A nanobody against Aliarcobacter skirrowii single-stranded DNA-binding protein

Target sequence: MNKVILMGRFTKEPEIIELENGGLIAKCCLAKTKRYKKQNGEVVEDTLFIDVVAFNGLADVISKYTKKGSQILIAGELKLENWVSQDGSKKSKHIVQIDDIALLDKKEE

Starting nanobody, numbered sequentially: QVQLVESGGGLVQPGGSLRLSCAASGSDFKIYYIGWYRQAPGKQRELVAHITSDGSTAYADSVKGRFTISRDNAKNTVYLQMNSLKPEDTAVYYCNENTYGYDDDGVLYFRAGTSWGQGTQVTVSS

The predicted pose of the binder on its target:
């Protein structure tokens, strides 16, 4: 079982990549912030950041119905991305590949 | 569960035409983004064309100008009109991708497609 479920907001405009075969990729970063008060009255914020990726129809959803700051609920798989940076060093990060999207923002007038 | 069913394949000569259909069943789910894919023997499945619920389309370079994807929302069906067919278009054609619906609270959600269907065979040969 590999399933991640997150509710959060996009930190930036999603990046949309069109492939030569007509496929689509959407990439963004999701933020989930938790606020609480300590007993002394201090407000503390704790924020999770995670990169997300979607393909084809879900990438199309992101391109058409979301923007920086959009609130979404996603489900997907945790994956490890690997690449080689311009200086030749090997890099990796964990991402969520999205399988389901619920649009949580209210319509603006 | 929503099932996407492909039909309309067959044997045609080079330069011929076929129209494929992709029909969805399921009262609570509608087609959103439907892609037509094809898989030739010994090759990976590739995206050929796609269409969204508002009618936006895109095509692989290998089929631009020859294939046209369209949709009929009242029938919950997507079509692929294939013209000027070439032997390299020979493959099993599949439709797949996303549907959308509303949960009991009225929240709009989009889901990745189900398992691949049987597909429809297109053979372009003399």
């Amino acid at each position: 079982m590999n399933k991640v479920i997150l509710m959060g907001r996009f930190t930036k405009e999603p990046e949309i990549i069109e492939l030569e075969n007509g496929g689509l990729i959407a990439k963004c970063c999701l933020a989930k912030t938790k606020r609480y008060k300590k007993q002394n009255g201090e407000v503390v914020e704790d924020t999770l950041f995670i990169d997300v990726v979607a393909f084809n129809g879900l990438a199309d959803v992101i391109s058409k119905y979301t923007k920086k700051g959009s609130q979404i609920l996603i489900a997907g798989e945790l994956k490890l991305e690997n690449w080689v940076s311009q200086d030749g060093s090997k890099k990796s990060k964990h991402i969520v590949q999205i399988d389901d999207i619920a649009l949580l923002d209210k319509k603006e007038e | 569960q929503v099932q996407l069913v492909e039909s309309g394949g067959g044997l045609v000569q080079p330069g011929g035409s076929l129209r494929l259909s992709c029909a969805a069943s399921g009262s609570d789910f509608k087609i959103y983004y439907i892609g037509w894919y094809r898989q030739a023997p010994g090759k990976q499945r590739e995206l050929v064309a796609h269409i969204t619920s508002d009618g936006s389309t895109a095509y692989a370079d290998s089929v631009k100008g020859r294939f046209t994807i369209s949709r009929d929302n009242a029938k919950n069906t997507v079509y692929l009109q294939m013209n000027s067919l070439k032997p390299e278009d020979t493959a099993v054609y599949y439709c797949n991708e996303n549907t959308y619906g509303y949960d009991d609270d009225g929240v709009l959600y989009f889901r990745a497609g189900t398992s691949w269907g049987q597909g429809t065979q297109v053979t372009v040969s003399s």

All structures and effects on binding were computed predictions, not measurements.

Step 1. Computationally, the binder carrying N98D bound far less favorably than the starting design, which remained the incumbent. In CDR3, Asn98 had hydrogen-bonded to the backbone of target Gly57 and rested against Gly57 and Leu58. Aspartate is similar in shape but adds a charge and lacks the amide's hydrogen-bond donor. The variant could not be placed reliably, so why it failed in this background was unclear.

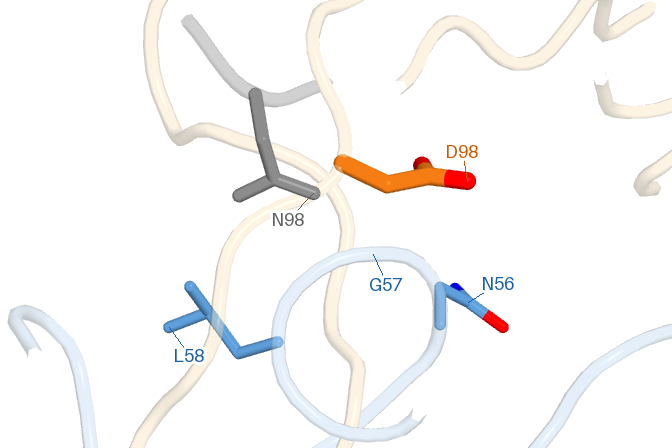
N98D overlaid on the incumbent's pose near target Asn56, Gly57 and Leu58, with the old side chain gray, the new one orange and target residues blue. The close-ups each come from a single predicted structure, whose polar contacts are dashed; the text follows the consensus of the predictions, so the two can differ.

Step 2. The modelled interface after K30S+Y33M+N98D was plausibly much less stable. In CDR1, Lys30 had made no steady contact, while Tyr33 had lain against target Asn56 and Gly57. No dependable pose emerged. Since N98D alone had already caused a large loss, little could be learned about its companions.

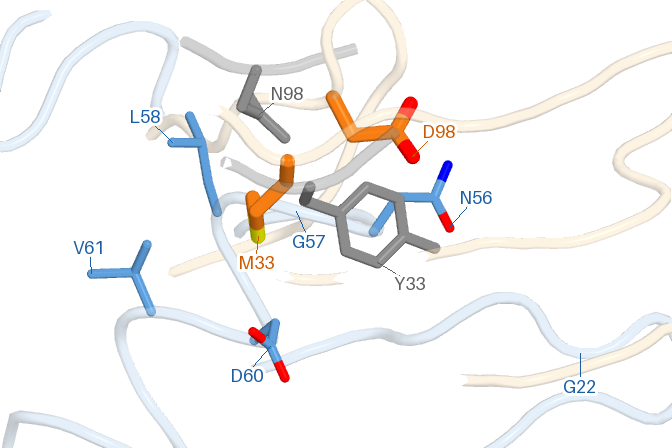
Y33M+N98D overlaid on the incumbent's pose, with target Asn56, Gly57 and Leu58.

Step 3. The prediction for S56T+Y109S+F110Y was a probable large loss in affinity. Binder Ser56 had no lasting contact, but in CDR3, Tyr109 had covered target Ala102, and Phe110 had met target Val61 and Leu103 while pairing its backbone with Ile101. Removing one ring and adding a hydroxyl to the other may have suited this nonpolar patch poorly, though the pose was uncertain and no substitution was isolated.

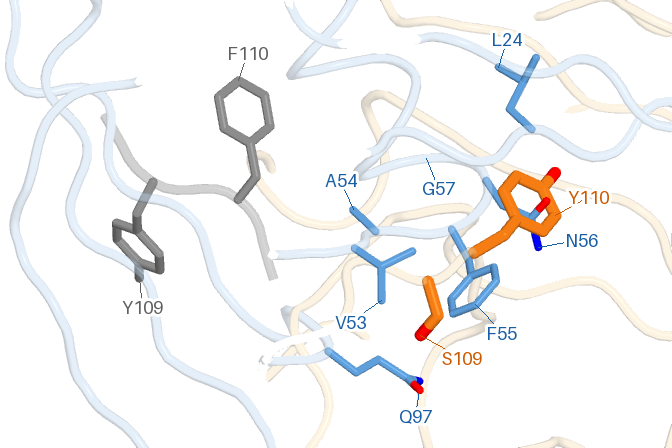
Y109S+F110Y superimposed on the incumbent's pose, with target Phe55, Asn56 and Gln97.

Step 4. The binder carrying Y32L+E97Y+F110A was computed to bind less favorably than the incumbent. Binder Tyr32, in CDR1, had hydrogen-bonded to target Asp60 and leaned on Val61, while binder Glu97 had only grazed target Asn56. Leucine cannot form that hydrogen bond, and alanine offers little of Phe110's nonpolar surface. Either might have mattered, but the variant had no reliable pose.

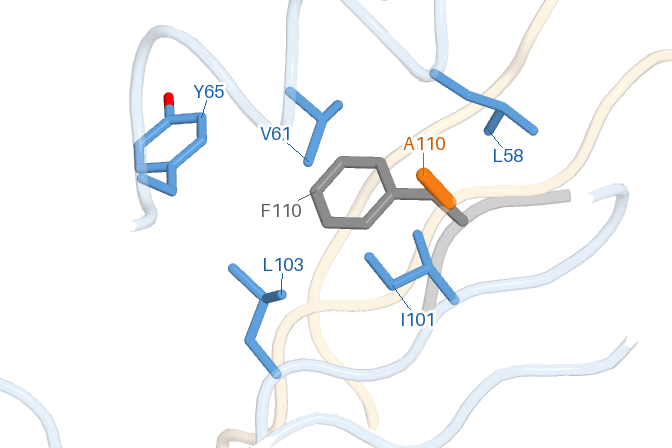
F110A among target Leu58, Val61, Ile101 and Leu103.

Step 5. After I31Y+Y33F+D105S+V107G, the predicted interface was plausibly far less stable. Binder Ile31 and Asp105 had lacked steady contacts, and Val107 had just brushed target Ala102, Leu103 and Leu104. Y33F removed the hydroxyl from the ring facing target Asn56 and Gly57, and glycine may have loosened CDR3. With the new placement uncertain, the cause stayed unresolved.

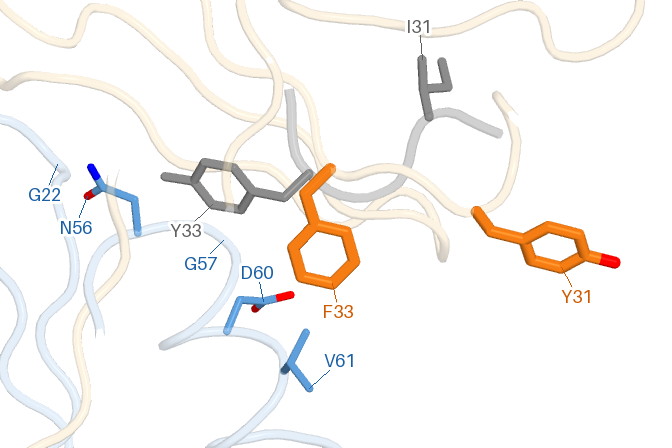
I31Y+Y33F overlaid on the incumbent's pose, with target Asn56, Gly57 and Asp60.

Step 6. The computed reading of D54E+E97R+N98L+F110Y was probably a large drop in affinity. Asp54 in CDR2 had formed a salt bridge with target Lys64, and glutamate kept that charge on a longer arm. The other substitutions reversed a charge near target Asn56, removed the amide bonded to Gly57, and added polarity to the ring against Val61 and Leu103. No trustworthy pose resulted, and their effects could not be separated.

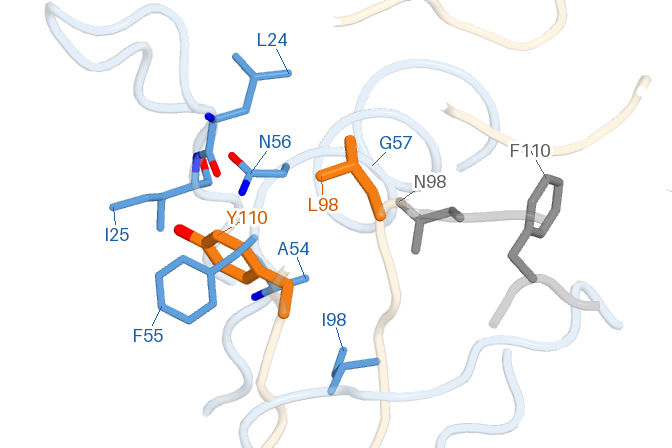
N98L+F110Y superimposed on the incumbent's pose, with target Phe55, Asn56 and Gly57.

Step 7. Computationally, the S56D binder bound much less favorably than the incumbent. Ser56 in CDR2 had no steady partner and the variant had no settled pose, so contacts did not explain the result. One possibility was that extra negative charge there suited the largely acidic site poorly.

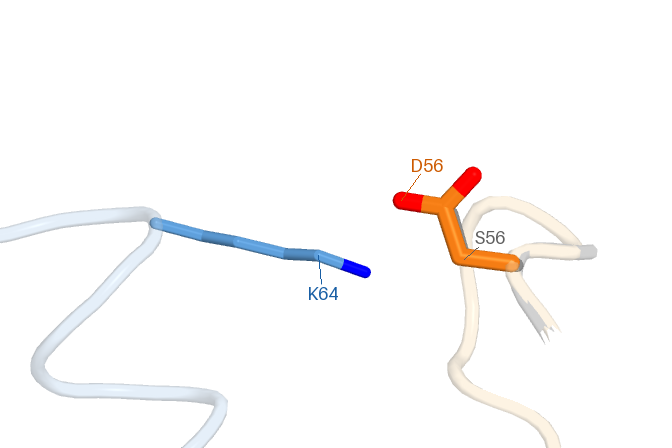
S56D overlaid on the incumbent's pose, with target Lys64.

Step 8. The modelled interface after R111Y was plausibly far less stable. Arg111 in CDR3 had made a salt bridge with target Asp100, which neutral tyrosine cannot replace. This substitution alone left the binder without a reliable placement, suggesting that the charge pair helped anchor the loop.

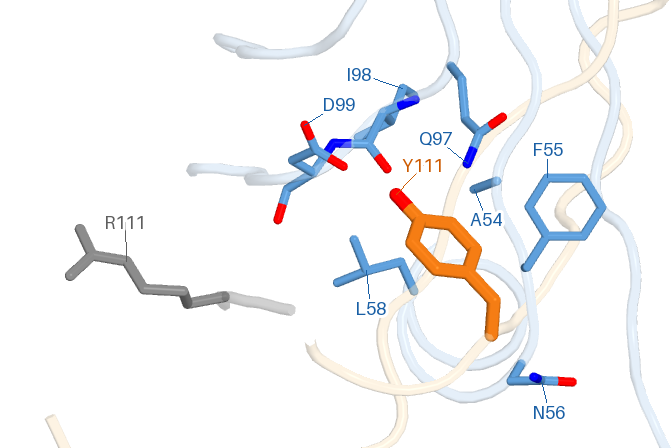
R111Y overlaid on the incumbent's pose, with target Phe55, Gln97 and Asp99.

Step 9. The prediction for F110V was a probable gain in affinity, and this variant became the incumbent. Binder Val110 kept the backbone hydrogen bond to target Ile101 and the contact with Val61, but touched Leu58 instead of Leu103. Elsewhere, framework Ala60 and Asp61 gained backbone hydrogen bonds to target Asn21 and Glu20, respectively. The smaller, still nonpolar side chain may have let this design settle differently against the target.

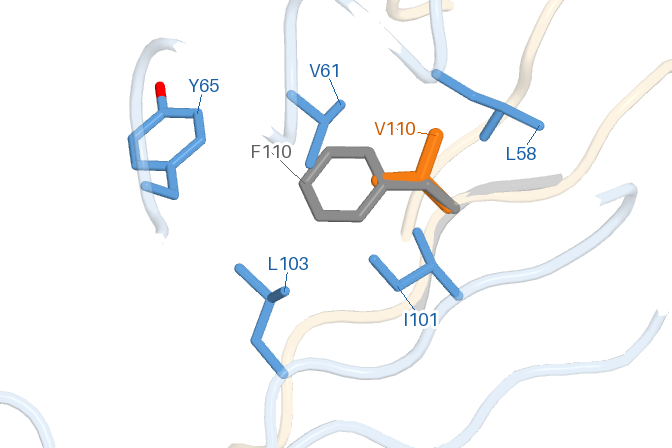
F110V among target Leu58, Val61, Ile101 and Leu103.

Step 10. The binder carrying L108S was computed to bind far less favorably than the new incumbent. Leu108 in CDR3 had paired its backbone with target Leu103, and the variant could not be positioned with confidence. Serine can make the same backbone bond, so that contact did not explain the loss. Leucine may instead have supported the loop's shape.

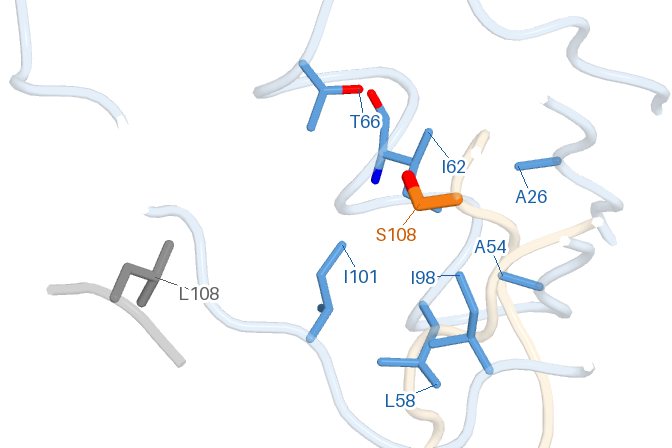
L108S superimposed on the incumbent's pose, with target Leu58, Ile62 and Ile101.

Step 11. After Y32V, the predicted interface was plausibly much less stable. Binder Tyr32 had lain across Asp60 and Val61 on the target helix and hydrogen-bonded to Asp60. The valine variant had no dependable pose. Like the earlier set containing Y32L, this suggested that an aliphatic side chain could not replace tyrosine's reach and hydrogen bonding.

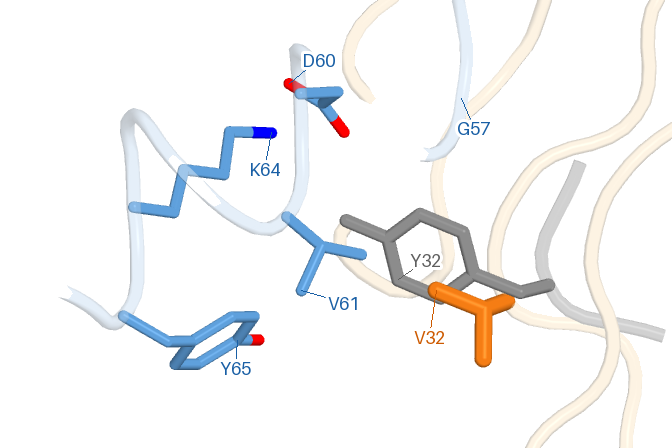
Y32V beside target Gly57, Asp60 and Val61.

Step 12. The computed reading of Y33W+D105E+Y109R was probably a gain in affinity, and all three were carried forward. Binder Trp33 kept the contacts with target Asn56 and Gly57 using a broader ring. Arg109 still touched target Ala102 and added a salt bridge to Asp100, while binder Glu105 had no steady contact. Binder Leu47 and His50 now met target Asn21 and Gly22, respectively, as the framework bonds from step 9 disappeared. Both the ring and the charge pair were plausible contributors.

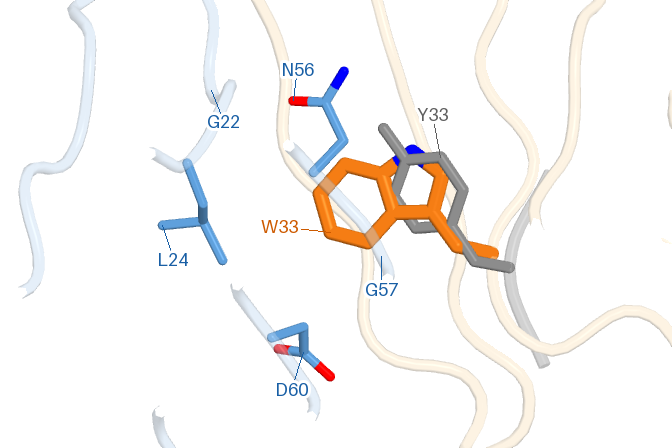
Y33W beside target Gly22, Asn56 and Gly57.

Step 13. Computationally, the binder carrying W33F+I34T+E105D bound less favorably than the incumbent. Phe33 still lay against target Asn56 and Gly57, and binder positions 34 and 105 had no steady contacts before or after. The framework backbone bonds returned, while binder Leu47 and His50 lost their contacts. The smaller ring may have covered the target less well, although an effect of Thr34 within the nanobody was also possible.

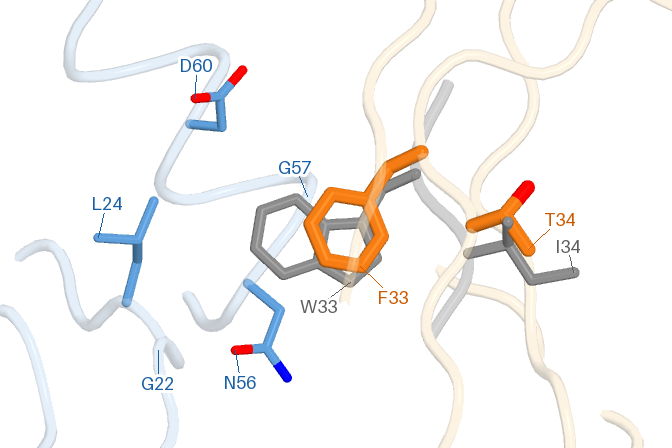
W33F+I34T with target Gly22, Asn56 and Gly57.

Step 14. The modelled interface after T52H+N98A+V107M+V110R was plausibly far less stable. Thr52 in CDR2 had only skimmed target Asp60, and binder Val107 had rested on target Ala102. N98A removed the side chain bonded to target Gly57, and V110R put a long, charged group where valine had met nonpolar Leu58 and Val61. That mismatch was a reasonable suspect, but it was not isolated and the pose was unreliable.

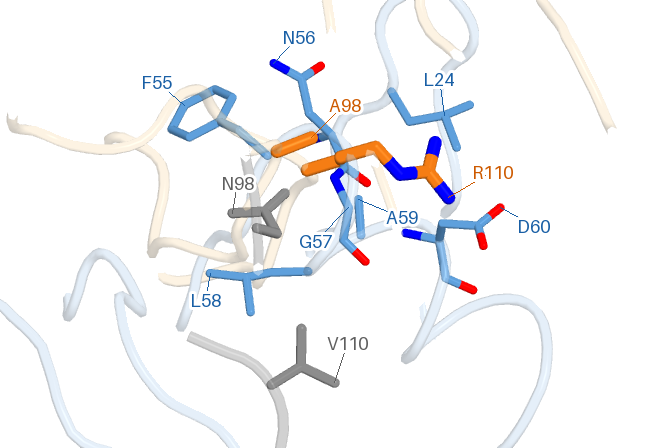
N98A+V110R overlaid on the incumbent's pose, with target Asn56, Gly57 and Leu58.

Step 15. The prediction for A58N+N98D+V107I+V110F was a probable gain in affinity, making this the incumbent. Binder Asp98 retained a hydrogen bond to the backbone of target Gly57. Phe110 exchanged target Leu58 for Leu103 while keeping Val61 and Ile101, and binder Ala112 took up the Leu58 contact. Binder Asn58 only grazed target Glu18 and Gly22, as Ile107 did Ala102. The salt bridge from binder Asp54 and the backbone bond from Leu108 were lost. N98D had been harmful alone and V110F undid an earlier gain, so the surrounding sequence apparently mattered in ways the contacts did not explain.

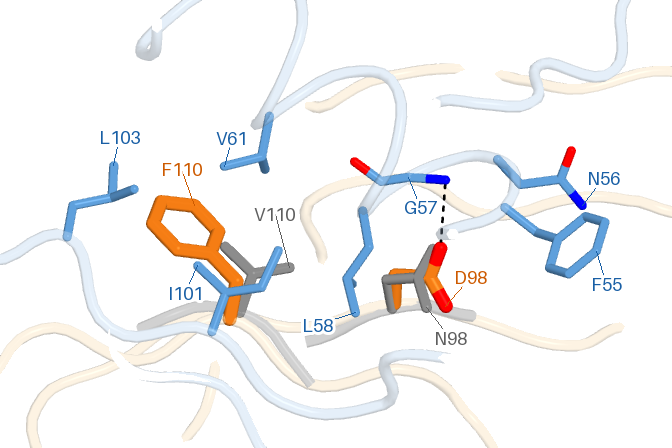
N98D+V110F with target Gly57, Leu58, Val61 and Leu103.

Step 16. The binder carrying W33F was computed to bind less favorably than the incumbent. Phe33 touched the same target residues, Asn56 and Gly57, and binder Asp61 regained its backbone bond to target Glu20. This step isolated a preference for tryptophan over phenylalanine, plausibly because the larger ring covered more of the surface exposed around the glycine.

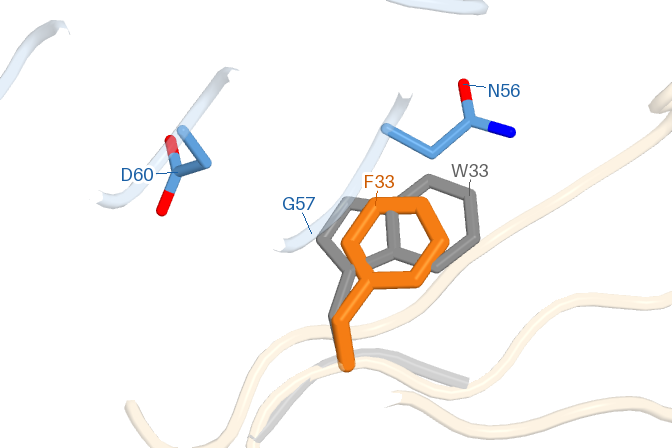
W33F beside target Asn56, Gly57 and Asp60.

The best design came from step 15 and differed from the start by Y33W+A58N+N98D+D105E+V107I+Y109R. It was predicted to bind far better than the starting nanobody, with a confidently modelled interface.

Final sequence: QVQLVESGGGLVQPGGSLRLSCAASGSDFKIYWIGWYRQAPGKQRELVAHITSDGSTNYADSVKGRFTISRDNAKNTVYLQMNSLKPEDTAVYYCNEDTYGYDDEGILRFRAGTSWGQGTQVTVSS

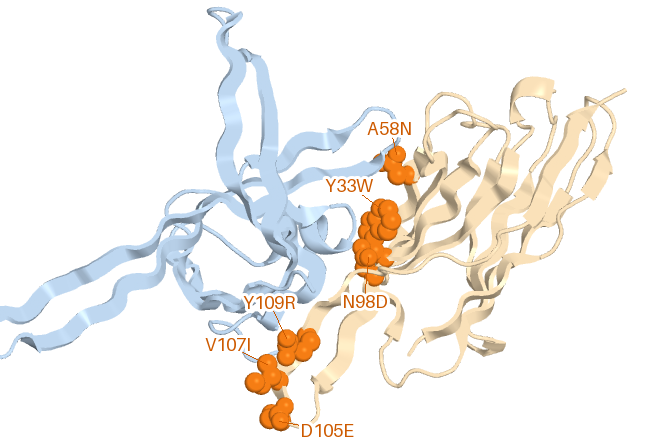
The final complex, with the target pale blue, the binder pale orange and side chains that differ from the start as orange spheres.

The predictions favored a binder that held both the target helix around Gly57 to Val61 and the strand from Asp99 to Leu103. Against the helix, they favored tyrosine at binder position 32, tryptophan at 33, and a small hydrogen-bonding side chain at 98, with aspartate succeeding only in the final background. Along the strand, they favored backbone pairing through binder positions 110 and 112, a nonpolar residue at 110 (valine or phenylalanine, depending on context), and Arg111 opposite target Asp100. Binder Arg109 joined that charge pairing, although it was never tested alone.

The clearest things to avoid, by these predictions, were shrinking binder Tyr32 or Trp33, losing the charge of Arg111, and placing aspartate at 56 or serine at 108. Tyrosine, alanine and arginine at 110 were also disfavored, but were tried only alongside other substitutions.